# Antibody substitutions against a Myb-like domain-containing protein from Mesangiospermae

Target (residues cited without a prefix): MSSSQSQGSTGTWTAKQNKAFEKALAVYDMDTPDRWSNIAKAVGGNKTAEEVKRHYDILVHDILFIESGGVPFPNYKDH

Starting Fv (heavy chain H: and light chain L:, each numbered sequentially): VH: QVQLTESGPGLVAPSQSLSITCTVSGFSLALLPMHWVRQPPGKGLEWLVVIIFDGDAEYNSALKSRLSISKDNSKSQVFLKMNSLQTDDTAMYYCARLAGTNYWGQGTTLTVSS VL: DIELTQSPATLSVTPGDSVSLSCRASQSISKNLHWYQQKSHESPRLLIKYATTLESGIPSRFSGSGSGTDFTLSINSVETEDFGMYFCQQANTLVRTFGGGTKLEIK

A model of the two together, with the target as the first chain:
């Protein structure tokens, strides 16, 4: 069985990490070179640029789904 | 089409409070930070505050004790409140999206005069 | 806080002249500096983002240079529509700072 892990092993985000993520999104925008790497550094050493981008994509999908009249996902605190 | 529109009281007496609203359209307020910037007549631009996704804010340190910001994502509105107004708070007040493509409202004038 | 010092305060020029406007930061901001134009009774208009990148729809006579603490906005052959105020703005942190501005006026 492969046990290799190309990045941090968990997709779990703490409240502190989510706050750092949101602040970093306000600093590093769509035109910022290496946006996701910069945000990953701001969030914490375990998160990669790829994990940060995925986290953002999920956030955007959840917000747009709710705004279109969809039902909340199981994590209702993140809209 | 992105639009930002400020509305406020126009004329306020000293020591009272400012309450101004920015109404946005053309994008989700839940997805982008929003800023307030002011400009006294004939003077430069002064950044006031940013509100980010979950309602957290960072304030101009010189004005922090008098400012508060909030938003209602469902109404697409951002609210700025400033207490203890003085005559040197007279300015044009702008809401702005300062990331990526910039959008500024037309501004709303506040005059603080007795 | 990061301070931005713009110079000169006023530039008086004739249309057709080429000019440079300076913005100096109190500490390194890498290339996280934007340039705005503001004409009388208008909202600011983004010209240059990240020190050197021309915003869509802005004439190519505008250009930006610099990194770290010293930044320059250049206008090659000023046109009559270019007169007004120019502000730099740092975007290195959540807190933003504007420079004091340079007024570009007709000689």
């Amino acid at each position: 069985m492969s046990s290799s892990q190309s990045q941090g092993s968990t997709g779990t985000w703490t409240a502190k990490q989510n706050k750092a993520f949101e602040k970093a999104l306000a600093v590093y925008d769509m035109d910022t070179p290496d946006r996701w790497s910069n945000i990953a550094k701001a969030v914490g050493g375990n998160k990669t640029a790829e994990e940060v981008k995925r986290h953002y994509d999920i956030l955007v999908h959840d917000i747009l789904f709710i705004e279109s009249g969809g039902v909340p996902f199981p994590n209702y605190k993140d809209h | 089409q992105v639009q930002l529109t400020e509305s406020g009281p126009g004329l306020v007496a000293p020591s009272q409070s400012l309450s101004i609203t920015c109404t946005v359209s053309g994008f989700s307020l839940a997805l982008l930070p929003m800023h307030w910037v002011r400009q006294p007549p004939g003077k430069g631009l002064e950044w006031l505050v940013v509100i980010i996704f979950d309602g957290d804010a960072e304030y101009n340190s010189a004005l922090k004790s008098r400012l508060s910001i909030s938003k209602d994502n469902s109404k697409s509105q951002v609210f700025l409140k400033m207490n203890s107004l003085q005559t040197d708070d007279t300015a044009m007040y702008y809401c702005a999206r300062l990331a990526g493509t910039n959008y500024w409202g037309q501004g709303t004038t506040l005059t603080v005069s007795s | 806080d990061i301070e931005l010092t713009q110079s000169p305060a006023t530039l008086s020029v004739t249309p057709g002249d080429s000019v440079s406007l300076s913005c100096r930061a109190s500490q390194s901001i890498s290339k996280n500096l934007h340039w705005y134009q503001q004409k009388s009774h208008e909202s600011p208009r983004l010209l240059i983002k990240y020190a050197t990148t021309l915003e869509s729809g802005i004439p190519s006579r505008f250009s930006g240079s610099g990194s770290g603490t010293d930044f320059t906005l250049s206008i090659n052959s000023v046109e009559t529509e270019d007169f007004g105020m120019y502000f730099c703005q740092q975007a290195n942190t959540l807190v933003r700072t504007f420079g004091g501005g340079t007024k570009l006026e007709i000689k």

All structures here were predicted, and every binding outcome was computed from their interfaces rather than measured.

## H:L32N + H:T101R

Neither H:L32 in CDR-H1 nor H:T101 in CDR-H3 had a steady target contact. With both replaced, predicted binding was stronger than for the starting Fv, and this design became the current lead. H:N32 hydrogen-bonded to the backbone of H79, which a leucine side chain cannot do, while H:R101 grazed D78. Either substitution may have helped.

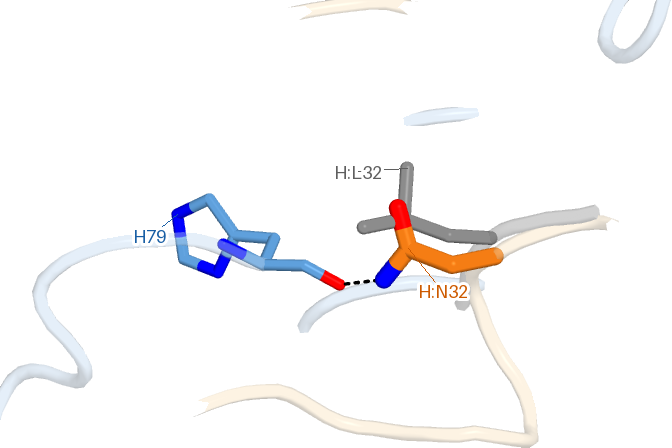
H:L32N beside target H79, with the old side chain gray, the new one orange and target residues blue. Throughout, dashed lines are the polar contacts of just the one model drawn; the text goes by what most predictions agree on, which may be fewer bonds.

## H:F53R

H:F53 in CDR-H2 packed against E22 and L25. Arginine increased predicted affinity and was carried forward. It formed a salt bridge with E22 and lay against L59, probably suiting this spot because its long stem can cover a hydrophobic surface while its tip pairs with an acid.

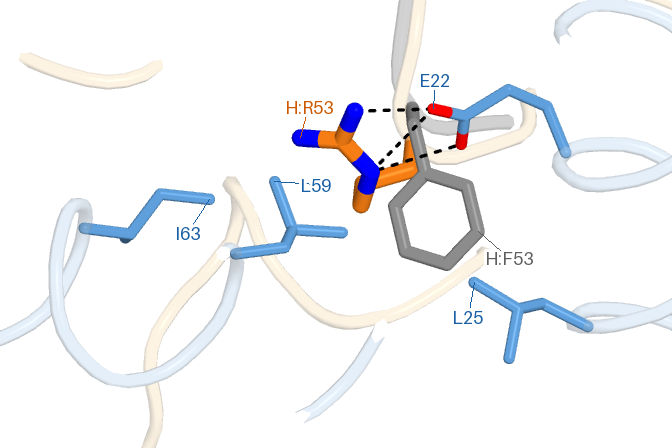
H:F53R with target E22, L25, L59 and I63.

## H:R53V + L:N92L

H:R53 engaged E22 and L59, whereas L:N92 in CDR-L3 only brushed V27. The design underperformed the current lead in silico and was dropped. H:V53 still touched E22 but had neither the charge nor the reach of arginine, a likely cause of the decline. L:L92 stayed peripheral.

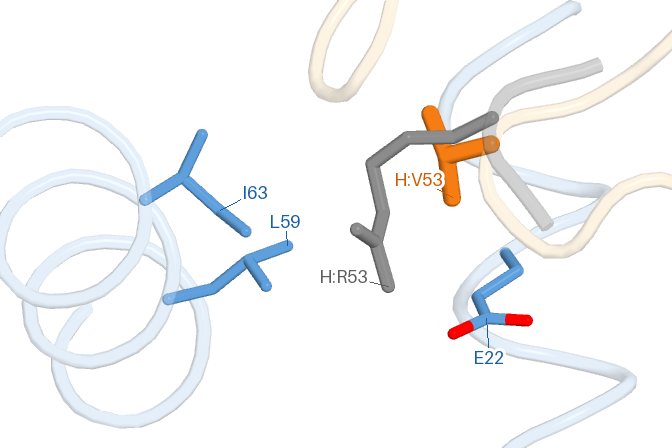
H:R53V with target E22, L59 and I63.

## H:S28A + H:L31I

In CDR-H1, H:S28 hydrogen-bonded to E67 and H:L31 rested on V60, I63 and L64. Computed binding went down sharply, and the pair was rejected. Alanine could not keep the hydrogen bond. H:I31 retained the hydrophobic contacts and reached H79, but H:A30 came off I63. The missing hydroxyl, the altered branching or both could have been responsible.

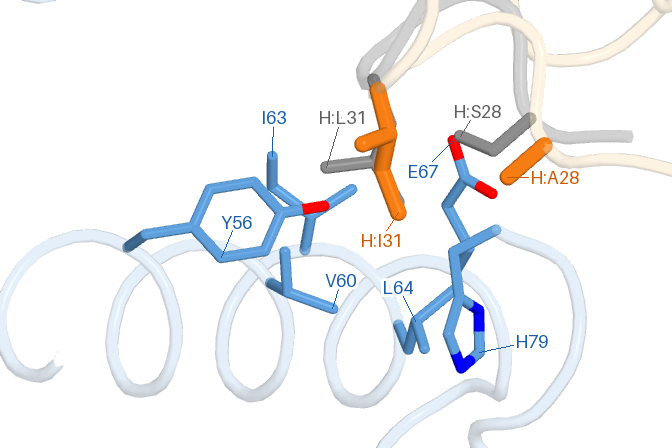
H:S28A + H:L31I with target Y56, V60, I63, L64, E67 and H79.

## H:D54L + L:Y50K

H:D54 in CDR-H2 formed a salt bridge with K19 but also sat against the like-charged E22. L:Y50 in CDR-L2 hydrogen-bonded to D29 and T32 and packed on D31 and T32. Predicted affinity decreased, so the current lead stood. H:L54 touched E22 without bridging to K19, and L:K50 kept only the hydrogen bond to T32. These losses apparently outweighed any relief of repulsion.

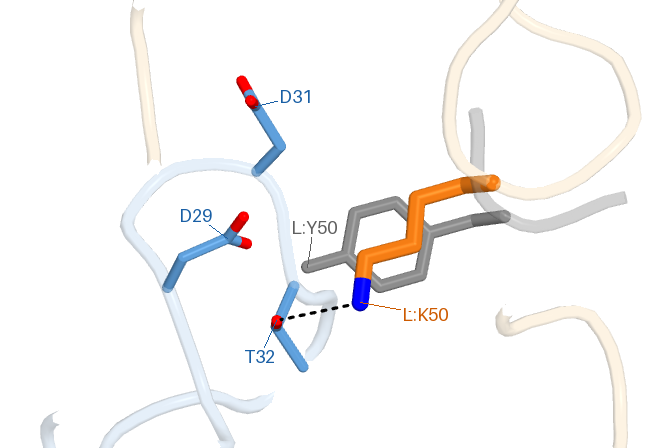
L:Y50K with target D29, D31 and T32.

## L:N92S

L:N92 made only glancing contact with V27. Serine left predicted binding essentially unchanged and was not adopted. It was just as marginal, suggesting that this position contributed little.

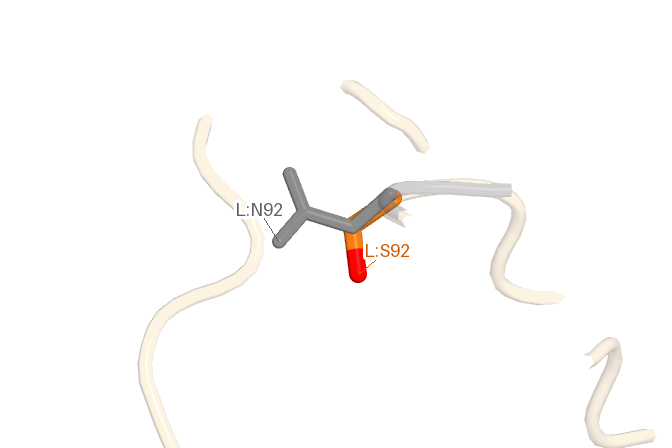
L:N92S, with no target residue near enough to be drawn.

## H:L31W + L:L94F

H:L31 covered V60, I63 and L64, and L:L94 in CDR-L3 covered K23, A26 and V27. Predicted binding was far weaker, and the design was discarded. The complex could not be modelled reliably, leaving the new contacts unknown. Crowding by one or both aromatic rings is only a guess.

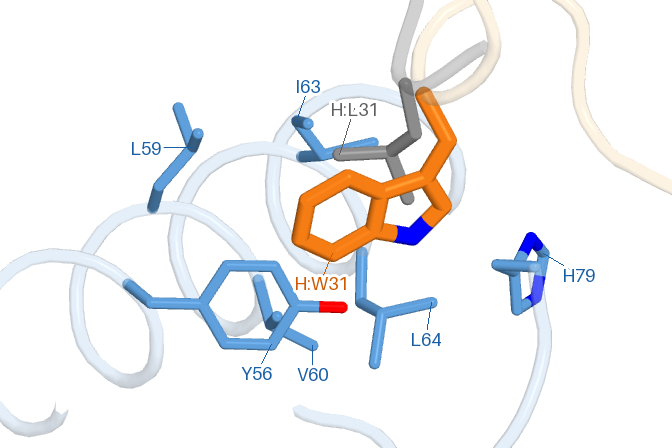
H:L31W with target Y56, L59, V60, I63, L64 and H79.

## H:L31F + H:R97K

H:L31 sat on the V60, I63 and L64 patch, while H:R97 in CDR-H3 formed a salt bridge with D78. Computed binding went down, and neither substitution was kept. H:F31 touched the same patch, but H:A30 lost I63 and H:N32 lost H79, hinting at a shifted loop. H:K97 made no steady contact despite retaining the positive charge.

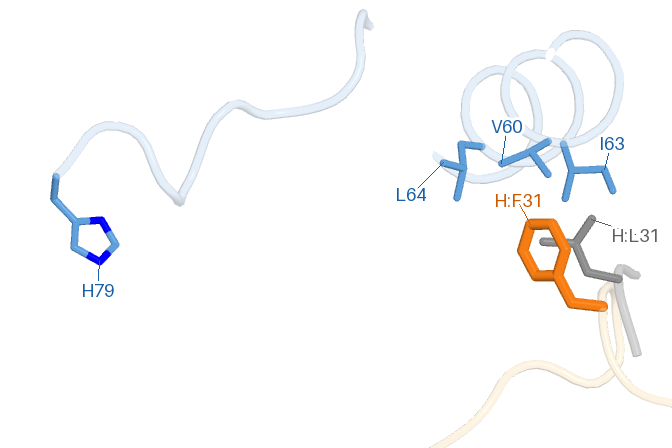
H:L31F with target V60, I63, L64 and H79.

## H:R101K

In the current lead, H:R101 lay near the like-charged K77. Predicted affinity held about level with lysine, so arginine stayed. H:K101 had no persistent contact, and the hydrogen bond from H:N32 to H79 disappeared. Neither that bond nor the arginine seemed essential here.

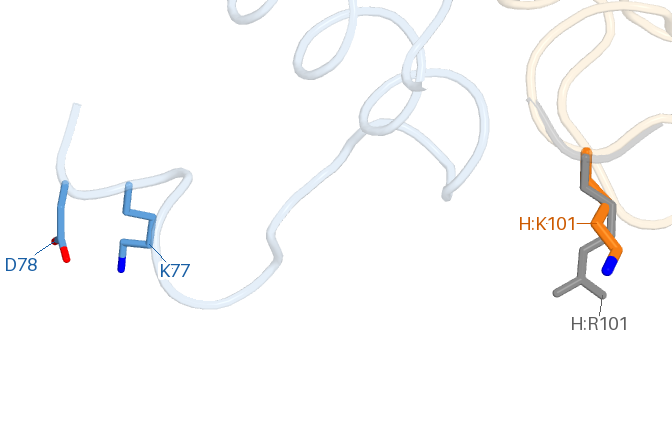
H:R101K with target K77 and D78.

## H:L98D + L:Y50R

H:L98 in CDR-H3 skimmed D29, and L:Y50 engaged D29, D31 and T32. The design matched the current lead in silico and did not replace it. L:R50 formed a salt bridge with D29 and packed against T32 and P33, while H:D98 had no steady partner. The new bridge may have offset contacts lost by H:L31, H:N32 and H:A99.

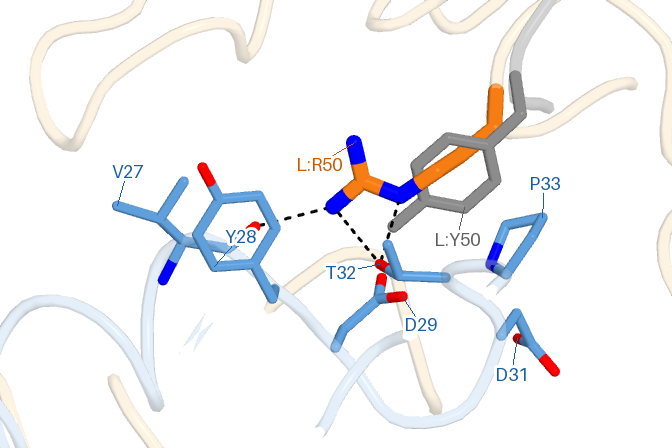
L:Y50R with target V27, Y28, D29, D31, T32 and P33.

## H:N32G + H:Y103K

H:N32 hydrogen-bonded to the H79 backbone, and H:Y103 in CDR-H3 to D78. Computed binding hardly moved, and the current lead was retained. Neither replacement held a target contact, so these bonds to the target's tail appeared dispensable.

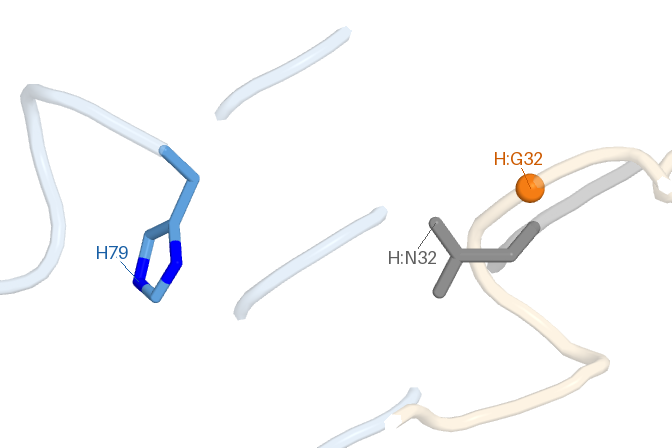
H:N32G with target H79.

## H:R53Q + H:D54E

H:R53 paired with E22 and touched L59, and H:D54 paired with K19 while lying against E22. Predicted binding was weaker, and the design was set aside. H:Q53 packed on L25, while H:E54 remained beside E22 but no longer bridged to K19. Losing the charge pairs while keeping the repulsion probably explained the result.

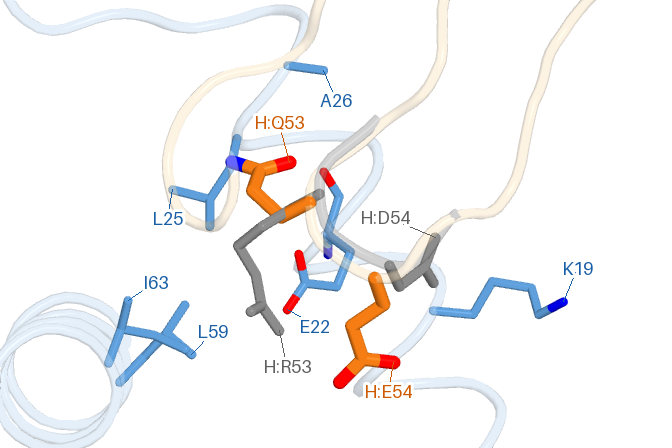
H:R53Q + H:D54E with target K19, E22, L25, A26, L59 and I63.

## H:F27K + H:R101K

H:F27 in CDR-H1 lightly touched D78 and H79, and H:R101 was close to K77. Predicted affinity decreased steeply, and both were rejected. Neither lysine held a contact. H:L31 shifted from L64 toward Y56 and L59, H:A30 lost I63, and H:N32 lost H79. Since H:R101K alone had been neutral, H:F27K was the likelier cause, perhaps because the ring supported the shape of CDR-H1.

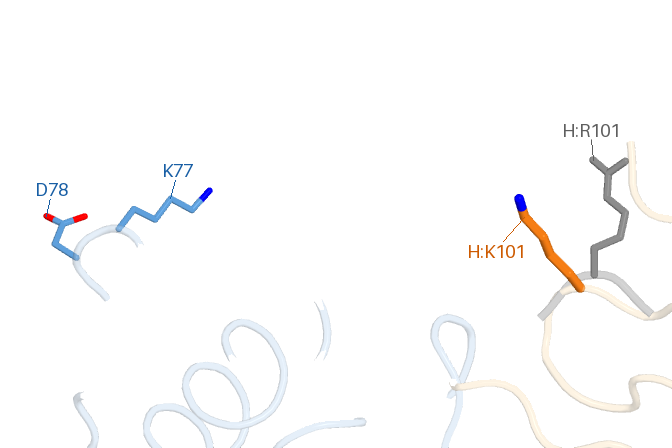
H:R101K with target K77 and D78.

## H:L31A + L:A91V

H:L31 packed against V60, I63 and L64, whereas L:A91 in CDR-L3 just reached V27. The pair underperformed in silico and was not carried forward. H:A31 lost the patch, H:R53 lost L59, and L:V91 remained marginal. A new hydrogen bond from L:R96 to the V27 backbone apparently could not make up for the missing hydrophobic contact.

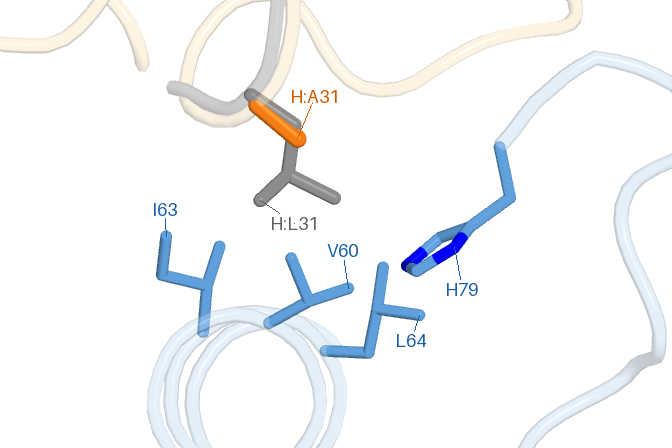
H:L31A with target V60, I63, L64 and H79.

## L:L94W

L:L94 lay across K23, A26 and V27. With tryptophan, computed binding went down, so leucine stayed. L:W94 touched only K23, and H:I52 also lost A26. The large ring was probably unable to settle as closely against this helix.

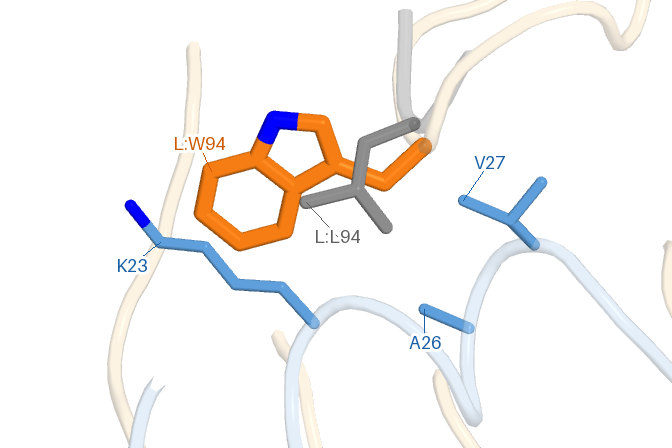
L:L94W with target K23, A26 and V27.

## H:L31F

H:L31, which contacted V60, I63 and L64, was this time replaced alone. Predicted binding was weaker, and the substitution was dropped. H:F31 kept those partners and added H79, so the contacts did not explain the decline. The flat ring may have fitted less well than leucine, and H:R97K was evidently not needed for the earlier drop.

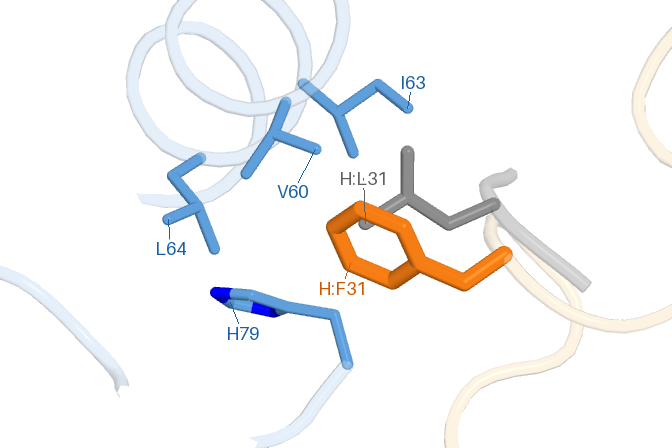
H:L31F with target V60, I63, L64 and H79.

## H:A99G + L:N32F

H:A99 in CDR-H3 rested against D29, and L:N32 in CDR-L1 had no steady contact. This design outperformed the current lead in silico and took its place. L:F32 packed on Y28 and T32. H:G99 only grazed D29, but H:R101 gained contact with M30 and a salt bridge to D31, while framework residue L:K49 stopped packing on D31. The added aromatic surface, a more flexible CDR-H3 or both could have helped.

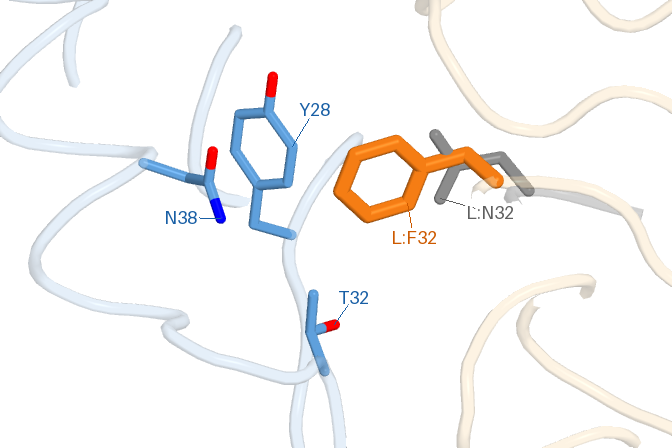
L:N32F with target Y28, T32 and N38.

## H:I52L + L:K31S

H:I52 in CDR-H2 touched E22, K23 and A26, and L:K31 in CDR-L1 packed on P33 and formed a salt bridge with D34. Predicted affinity was about the same, so the pair was not adopted. H:L52 kept E22 and K23, both it and L:L94 lost A26, and L:S31 had no steady contact. Why these losses cost so little was unclear.

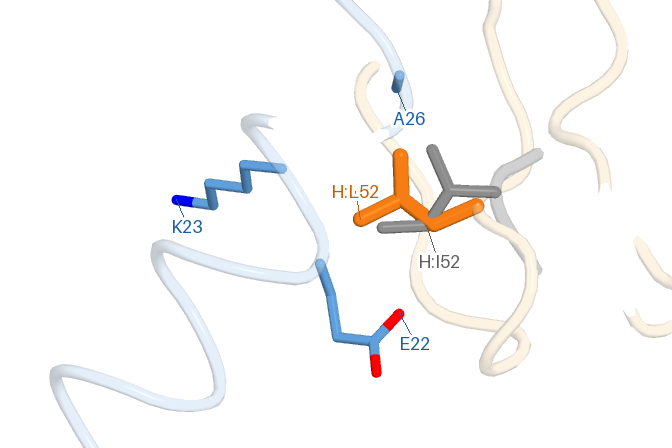
H:I52L with target E22, K23 and A26.

## The best design

The best design carried H:L32N + H:F53R + H:A99G + H:T101R + L:N32F. Its predicted binding was far stronger than that of the starting Fv, and its interface was modelled with confidence.

Final sequence: VH: QVQLTESGPGLVAPSQSLSITCTVSGFSLALNPMHWVRQPPGKGLEWLVVIIRDGDAEYNSALKSRLSISKDNSKSQVFLKMNSLQTDDTAMYYCARLGGRNYWGQGTTLTVSS VL: DIELTQSPATLSVTPGDSVSLSCRASQSISKFLHWYQQKSHESPRLLIKYATTLESGIPSRFSGSGSGTDFTLSINSVETEDFGMYFCQQANTLVRTFGGGTKLEIK

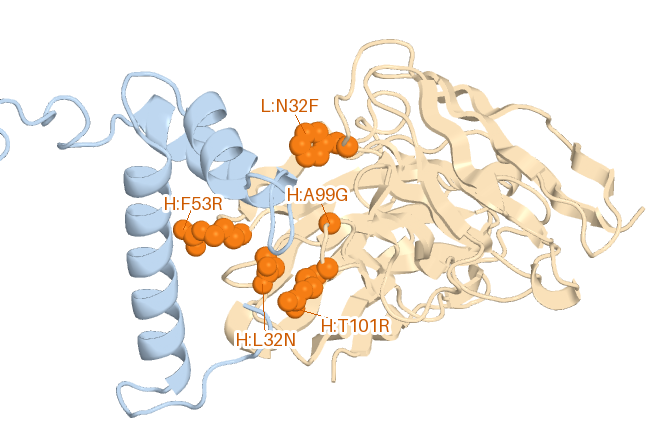
The whole final complex, with the target pale blue, the binder pale orange and side chains that differ from the start as orange spheres.

## What the predictions favor

On the target's helices, the predictions favored medium-sized aliphatic side chains: H:L31 against L59, V60 and I63, and L:L94 against K23, A26 and V27. Every design that changed either leucine had weaker predicted binding, with H:L31F and L:L94W each sufficient alone. H:F27 and H:S28, the partner of E67, also looked worth preserving, though they were changed only in pairs.

Around K19 and E22, complementary charges were preferred. H:R53 paired with E22 while reaching L59, and gave the only computed gain traced to a single substitution. H:D54 and H:D56 paired with K19.

The loop from Y28 to D34 suited aromatic packing from L:F32 and L:Y50, with H:R97, H:R101 and L:K49 meeting its acidic residues. Glycine at H:99 accompanied the gain there. H:N32, H:Y103, L:K31 and L:N92 appeared more tolerant of change.

The models argued against aromatic bulk at the two leucines, trimming H:L31, and giving up the CDR-H2 salt bridges. Keeping a residue's charge or hydrophobic character did not guarantee the same fit.